The DUF370 domain-containing protein from Bacillales presents an awkward surface to an antibody. The site spans helix, strand and loop, with a few hydrophobic side chains among many lysines and glutamates, so a binder must cover the nonpolar patches without burying charges that lack partners.

Target sequence: MFIHLGGEKIIRSSELIAIFDLSMGKSSKISKQYIAEAMKNKQIEIIGEEENKSLVLTQSKVYYSPISSMTLKKRAHQLLTN

Starting antibody Fv: VH: QVQLQQSGPGLVKPSGTLSLTCAVSGASVPGNSTISWVRQSPGRGLEWIGGIYSDGTTYYSPSLKSRVTMSVDQPKNQFSLHLTSVTAADTAVYYCARINLPRVYWGQGTLVTVSS VL: DIQLTQSPSSLSVSVGDRVTITCRASQAIDSDLAWYQQKPGKAPKLLLYAASGLLSGVPSRFSGSGSGTDFTLTISSLQPEDFATYYCQHYDDIYFFGGGTKVEIK

Residues are numbered sequentially along each chain, not by an antibody convention. All structures and binding effects are computed predictions, not experimental measurements.

## Light-chain Asp53 and Lys55

The starting Fv is the first working design. Light-chain Gly53 to Asp replaces a residue grazing target Met39, Lys42 and Ile44, and light-chain Leu55 to Lys replaces one resting against Ile44. With these changes in place, the binder is predicted to fall far short of the working design. No reliable complex emerges, plausibly because both changes bring charge or bulk to a hydrophobic patch.

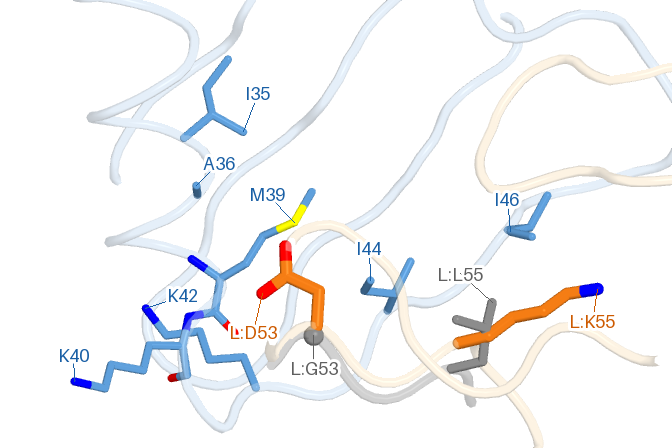
Light-chain Gly53 to Asp and Leu55 to Lys are laid onto the earlier pose near target Met39 and Ile44, with old side chains gray, new ones orange and target residues blue. The close-ups each come from a single predicted structure, whose polar contacts are dashed; only those that persist from model to model count as bonds in the text.

## Light-chain Leu32 and Ile54

Light-chain Asp32 to Leu accompanies Leu54 to Ile. The aspartate forms a salt bridge with target Lys32, while the Leu54 backbone hydrogen-bonds to the backbone of target Lys42 and Ile44. As far as predicted binding goes, the pair is neutral, and it is not kept. Light-chain Leu32 lies against the lysine and the backbone bonds persist, suggesting that the salt bridge is replaceable.

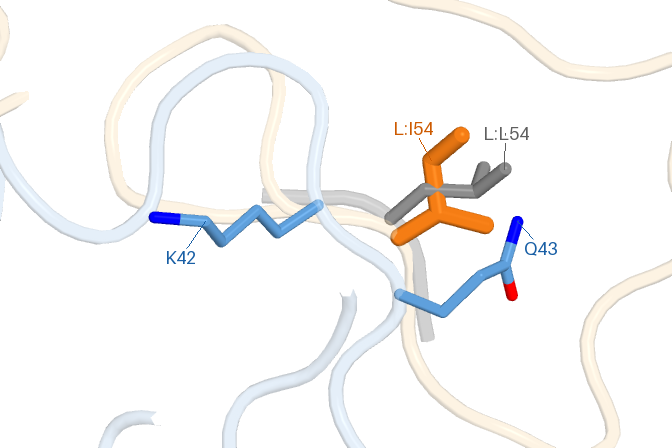
Light-chain Leu54 to Ile is shown beside target Lys42 and Gln43.

## Light-chain Phe52 and Asp53

Light-chain Ser52 to Phe and Gly53 to Asp alter residues that skim target Met39 and its neighbors. Carrying both, the binder is expected to attach far less firmly, and it cannot be placed with confidence. The recurrence of Asp53 casts suspicion on its charge or size, although it is never tested alone.

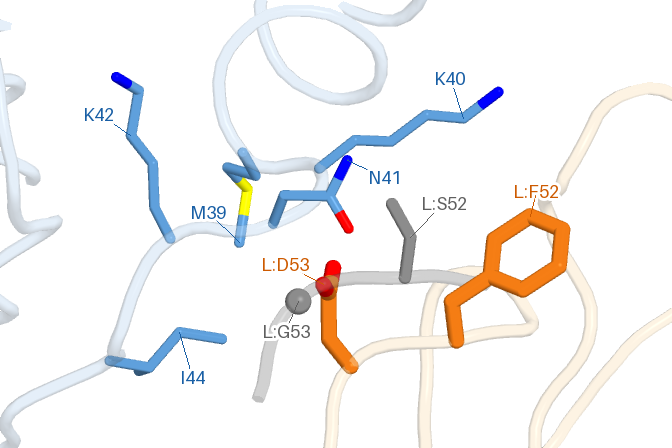
Light-chain Ser52 to Phe and Gly53 to Asp appear near target Met39, Asn41 and Ile44.

## Light-chain Met54 and Asp56

Light-chain Leu54 to Met and Ser56 to Asp affect residues whose backbones pair with target Ile44; the serine also touches target Glu45. With these in place, the modelled binder greatly underperforms the working design. Its binding geometry is uncertain, but repulsion between the aspartate and Glu45 is one possible cause.

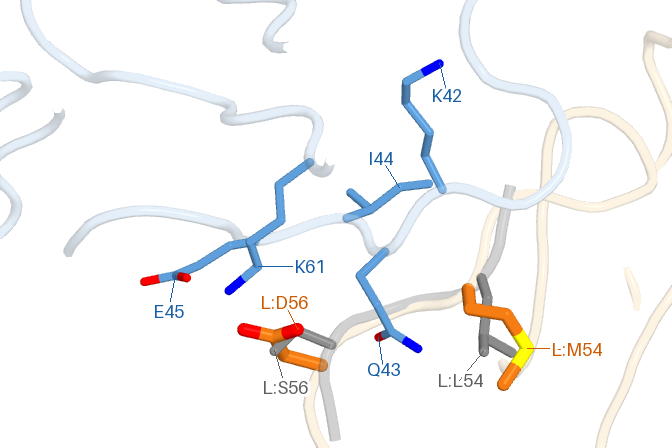
Light-chain Leu54 to Met and Ser56 to Asp are drawn with target Lys42 through Glu45.

## Heavy-chain Arg100 and Tyr103

Heavy-chain Asn100 to Arg comes with Arg103 to Tyr. The asparagine hydrogen-bonds to target Glu51, while Arg103 lies across target Ile46 and Glu49 and bonds to the backbone of Gly48 and Glu50. For predicted binding, the pair is severely detrimental, leaving no dependable pose. Arginine may crowd position 100, and tyrosine may be unable to reproduce the hydrogen bonding at 103.

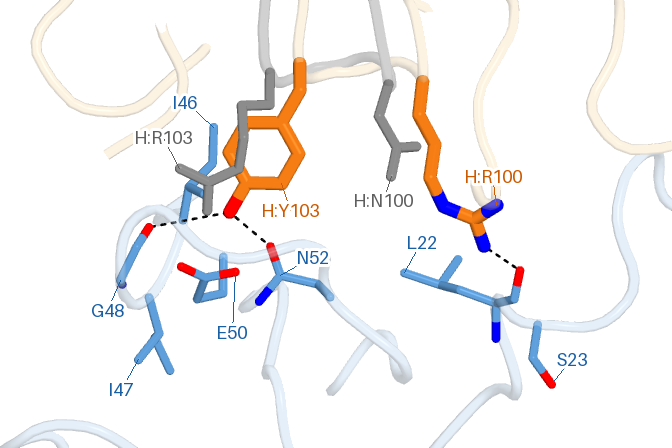
Heavy-chain Asn100 to Arg and Arg103 to Tyr are shown near target Ile46, Gly48 and Asn52.

## Heavy-chain Trp103 and light-chain Lys54

Heavy-chain Arg103 to Trp alters the same contact with target Ile46 and the adjoining loop, while light-chain Leu54 to Lys alters a backbone partner of target Lys42 and Ile44. Carrying these, the binder is predicted to hold on much more weakly, with no convincing placement. Both aromatic replacements of Arg103 thus accompany large losses, hinting that the acidic loop prefers a flexible, positive hydrogen-bond donor.

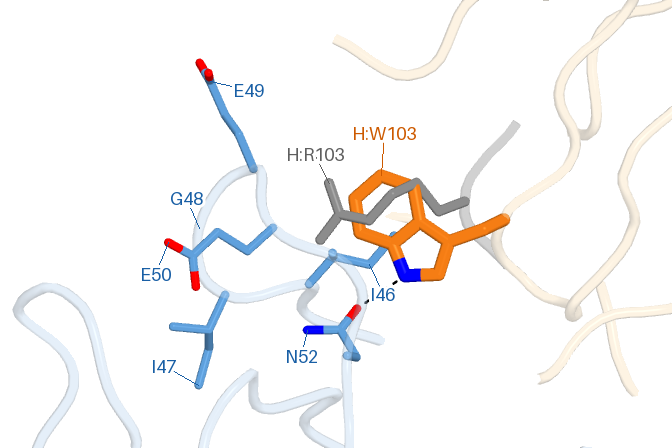
Heavy-chain Arg103 to Trp appears beside target Ile46 through Glu50.

## Light-chain Leu53 and Phe55

Light-chain Gly53 to Leu and Leu55 to Phe enlarge two residues bordering target Ile44. With both in place, the binder trails the working design by a wide computed margin, and its position is unresolved. Neither change adds charge, so size alone may be enough to disrupt this patch.

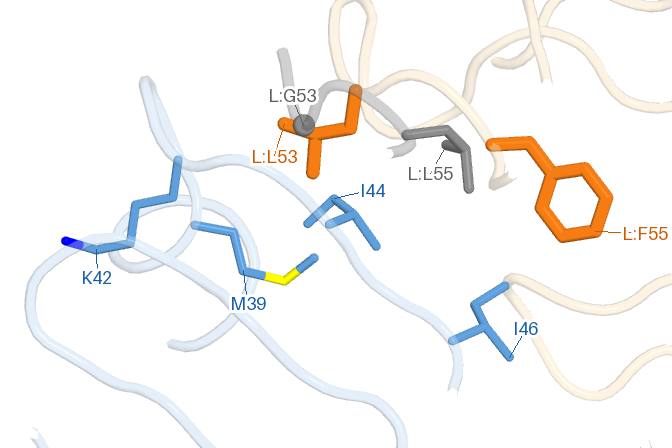
Light-chain Gly53 to Leu and Leu55 to Phe are drawn near target Met39, Ile44 and Ile46.

## Heavy-chain Ile105 and light-chain Ala54

Heavy-chain Tyr105 to Ile replaces a ring that brushes target Glu49, and light-chain Leu54 to Ala shortens the residue paired with target Lys42 and Ile44. As far as modelled binding goes, the variant is neutral, and it is set aside. The isoleucine makes no lasting contact. The alanine keeps the backbone bonds, which suggests that this position works mainly through its main chain.

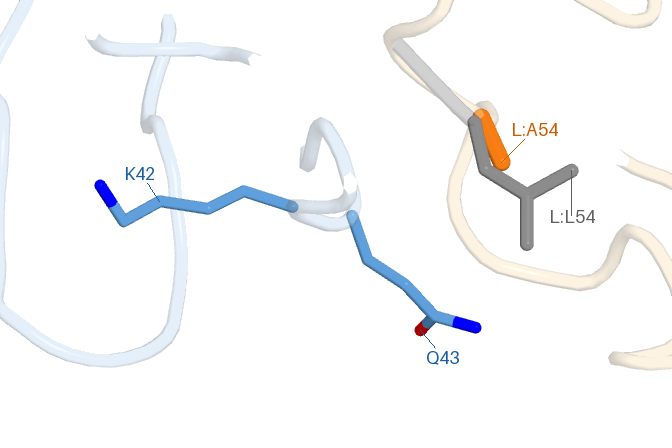
Light-chain Leu54 to Ala is shown with target Lys42 and Gln43.

## Heavy-chain Trp105 and light-chain Asn30

Heavy-chain Tyr105 to Trp and light-chain Asp30 to Asn alter marginal contacts with target Glu49 and Gln33, respectively. Carrying them, the binder is expected to attach about as firmly, so the working design stands. The tryptophan reaches target Glu51, but heavy-chain Asn32 loses its contact there, perhaps offsetting any gain.

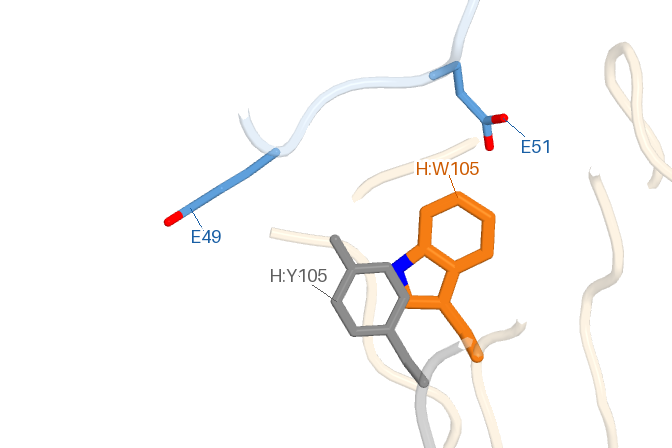
Heavy-chain Tyr105 to Trp appears beside target Glu49 and Glu51.

## Heavy-chain Pro101 and light-chain Gly30

Heavy-chain Leu101 to Pro replaces a residue without persistent target contact, and light-chain Asp30 to Gly removes a side chain grazing target Gln33. With these in place, the binder is predicted to outperform the working design, and both are carried forward. The proline lightly meets target Asn52 and Tyr64, while heavy-chain Val2, Ser33 and Arg98 gain contacts with target Glu51. Proline may hold its loop in a favorable shape, although the glycine's contribution cannot be separated.

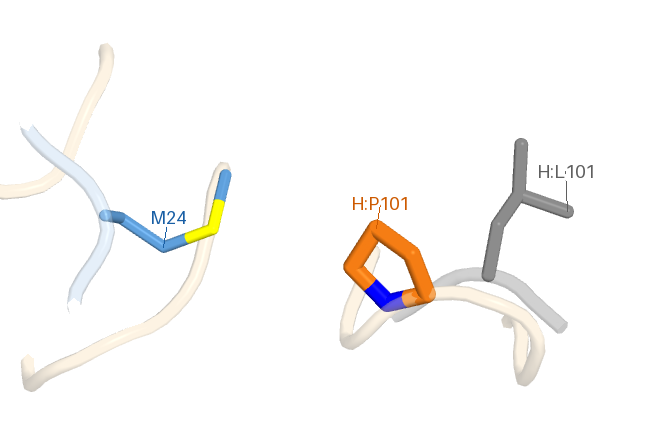
Heavy-chain Leu101 to Pro is drawn with target Met24.

## Heavy-chain Gly33 and Leu55

Heavy-chain Ser33 to Gly comes with Asp55 to Leu. The serine hydrogen-bonds to target Glu51, whereas the aspartate has no regular target partner. For computed binding, the pair is strongly detrimental and yields no trustworthy complex. Glycine may loosen its loop, or the aspartate may matter indirectly; the contacts do not settle this.

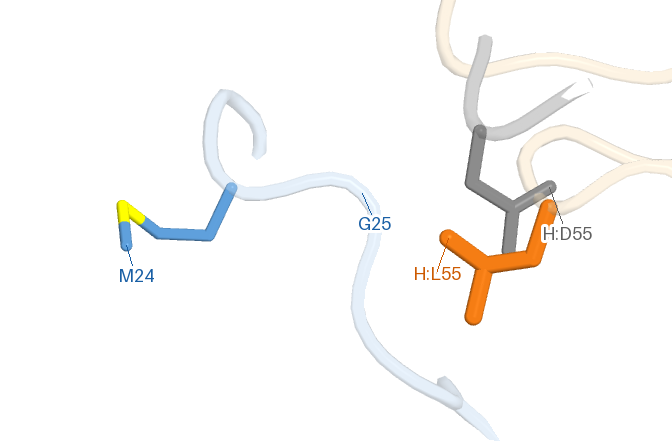
Heavy-chain Asp55 to Leu is shown near target Met24 and Gly25.

## Heavy-chain Leu100 and His105

Heavy-chain Asn100 to Leu and Tyr105 to His change two residues now resting on target Glu51; the asparagine also hydrogen-bonds to the backbone and side chain of target Asn52. Carrying both, the binder is predicted to attach less firmly. The histidine bonds to target Glu49, but leucine cannot make the Asn52 bonds, and several Glu51 contacts disappear. Those losses probably outweigh the gains.

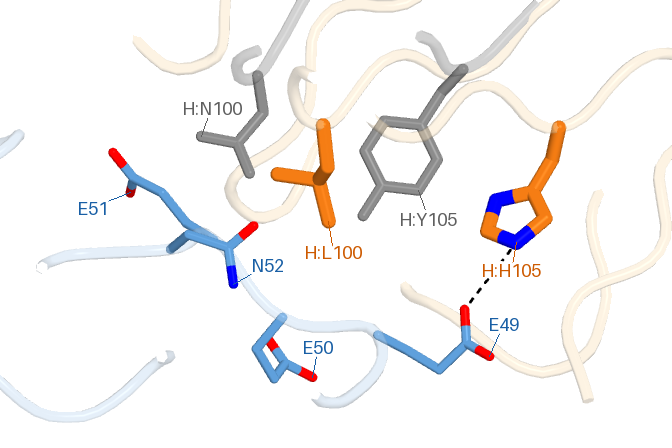
Heavy-chain Asn100 to Leu and Tyr105 to His appear with target Glu49 through Asn52.

## Heavy-chain Ala33 and light-chain Val56

Heavy-chain Ser33 to Ala removes the hydroxyl bonded to target Glu51, and light-chain Ser56 to Val alters a partner of target Ile44 and Glu45. With these in place, the modelled binder roughly matches the working design and is not retained. Valine preserves the backbone pairing and lies along target Gln43 through Glu45. The lost Glu51 bond therefore seems either dispensable or compensated.

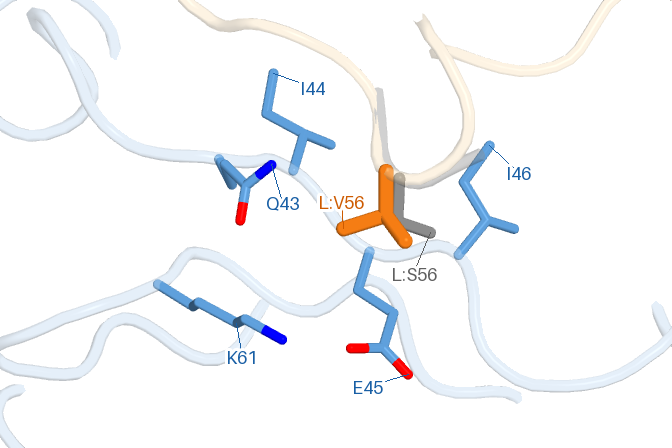
Light-chain Ser56 to Val is drawn beside target Gln43 through Ile46.

## Heavy-chain His100 and light-chain Thr52

Heavy-chain Asn100 to His and light-chain Ser52 to Thr replace hydrogen-bond partners of target Asn52 and Asn41, respectively. As far as predicted binding goes, the pair is detrimental. Histidine retains only the backbone bond to Asn52, threonine loses Asn41, and neighboring contacts with target Glu51 again fall away. Both sites may need the precise fit of a small polar residue.

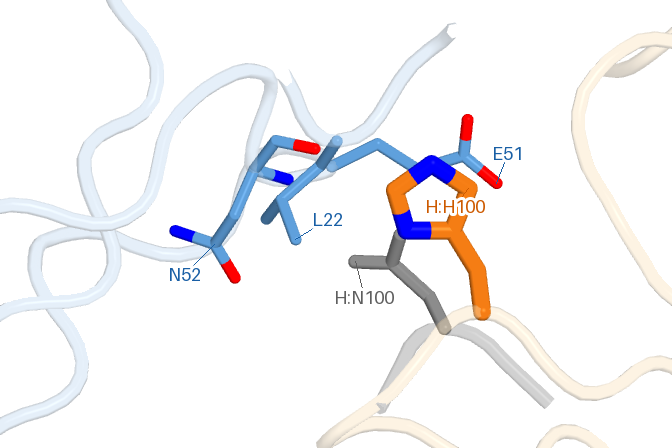
Heavy-chain Asn100 to His is shown with target Leu22, Glu51 and Asn52.

## Light-chain Tyr31 and Leu32

Light-chain Ser31 to Tyr and Asp32 to Leu affect residues that now only skim target Lys40 and Ala36. Carrying both, the binder is expected to attach more firmly and becomes the working design. The tyrosine covers target Ala36, Glu37 and Lys40, the leucine meets target Lys32 and Gln33, and light-chain Asp93 gains a salt bridge to Lys32. Broader coverage of the helix is the likely benefit. The leucine's earlier neutral showing points toward the tyrosine, but the backgrounds differ.

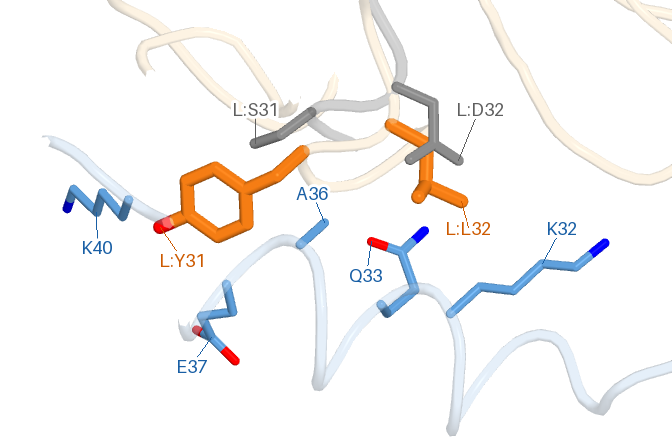
Light-chain Ser31 to Tyr and Asp32 to Leu appear against target Lys32, Gln33, Ala36, Glu37 and Lys40.

## Light-chain Ala53 and Ile54

Light-chain Gly53 to Ala adds a methyl group where glycine grazes target Met39 and Ile44, and Leu54 to Ile reshapes the backbone partner of target Lys42 and Ile44. With both in place, the binder is computed to outperform the working design and replaces it. Alanine settles against Met39 and Ile44, while isoleucine keeps the backbone bonds and adds contact with target Gln43. A methyl group may fill a space too tight for aspartate or leucine, though neither change is isolated.

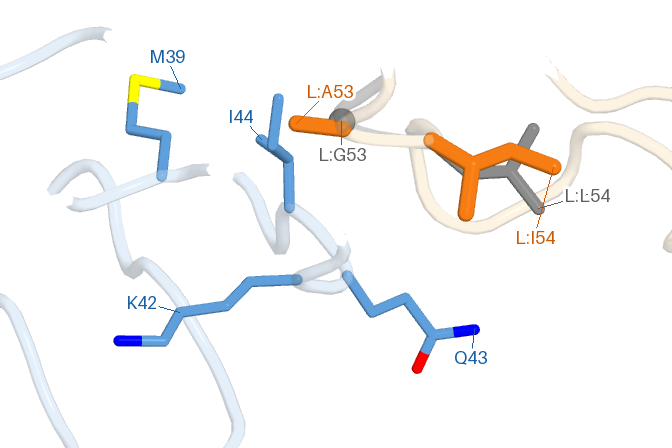
Light-chain Gly53 to Ala and Leu54 to Ile are drawn with target Met39 and Lys42 through Ile44.

## Heavy-chain Gly54 and Trp59

Heavy-chain Ser54 to Gly removes a hydroxyl bonded to the backbone of target Gly25, and Tyr59 to Trp enlarges a ring lying on target Lys26. For predicted binding, the pair is neutral, and it is not kept. Both contacts fade, as does a salt bridge from light-chain Asp93 to Lys26, suggesting that this edge contributes little.

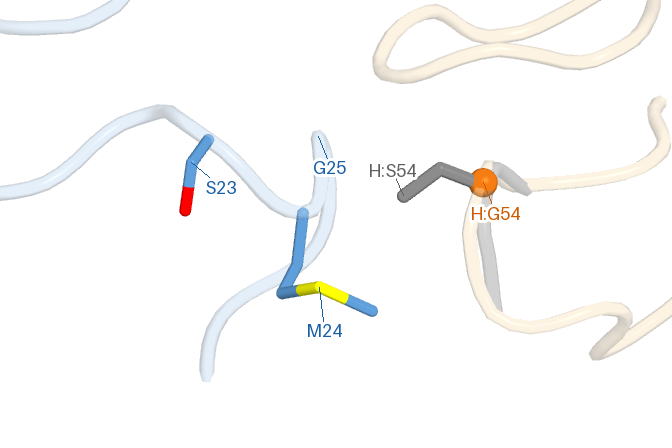
Heavy-chain Ser54 to Gly is shown near target Ser23, Met24 and Gly25.

## The resulting interface

The best design combines heavy-chain Leu101 to Pro with light-chain Asp30 to Gly, Ser31 to Tyr, Asp32 to Leu, Gly53 to Ala and Leu54 to Ile. It is predicted to bind far better than the starting Fv, with moderate confidence in the interface.

Final antibody Fv: VH: QVQLQQSGPGLVKPSGTLSLTCAVSGASVPGNSTISWVRQSPGRGLEWIGGIYSDGTTYYSPSLKSRVTMSVDQPKNQFSLHLTSVTAADTAVYYCARINPPRVYWGQGTLVTVSS VL: DIQLTQSPSSLSVSVGDRVTITCRASQAIGYLLAWYQQKPGKAPKLLLYAASAILSGVPSRFSGSGSGTDFTLTISSLQPEDFATYYCQHYDDIYFFGGGTKVEIK

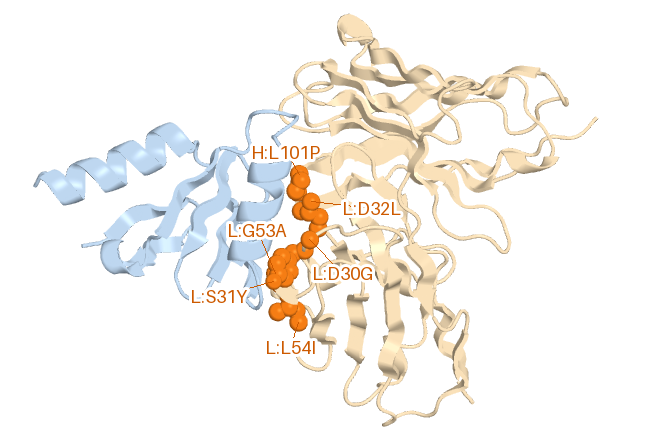
The final complex is shown with the target pale blue, the binder pale orange and the side chains that differ from the start as orange spheres.

In the light chain, the predictions favor backbone pairing of positions 54 and 56 with the target strand around Ile44, supported by serine at 52, alanine at 53 and leucine at 55. They also favor aromatic and aliphatic side chains at 31 and 32 over the target helix, with Asp92 and Asp93 meeting nearby target lysines. In the heavy chain, they favor Arg98 and Arg103 against the acidic loop, and asparagine at 100, followed by proline, to hydrogen-bond with target Asn52. Although every change is tested in a pair, the predictions argue against bulk or charge at light-chain 52, 53 and 55, an acid beside target Glu45, and replacement of heavy-chain Asn100 or Arg103.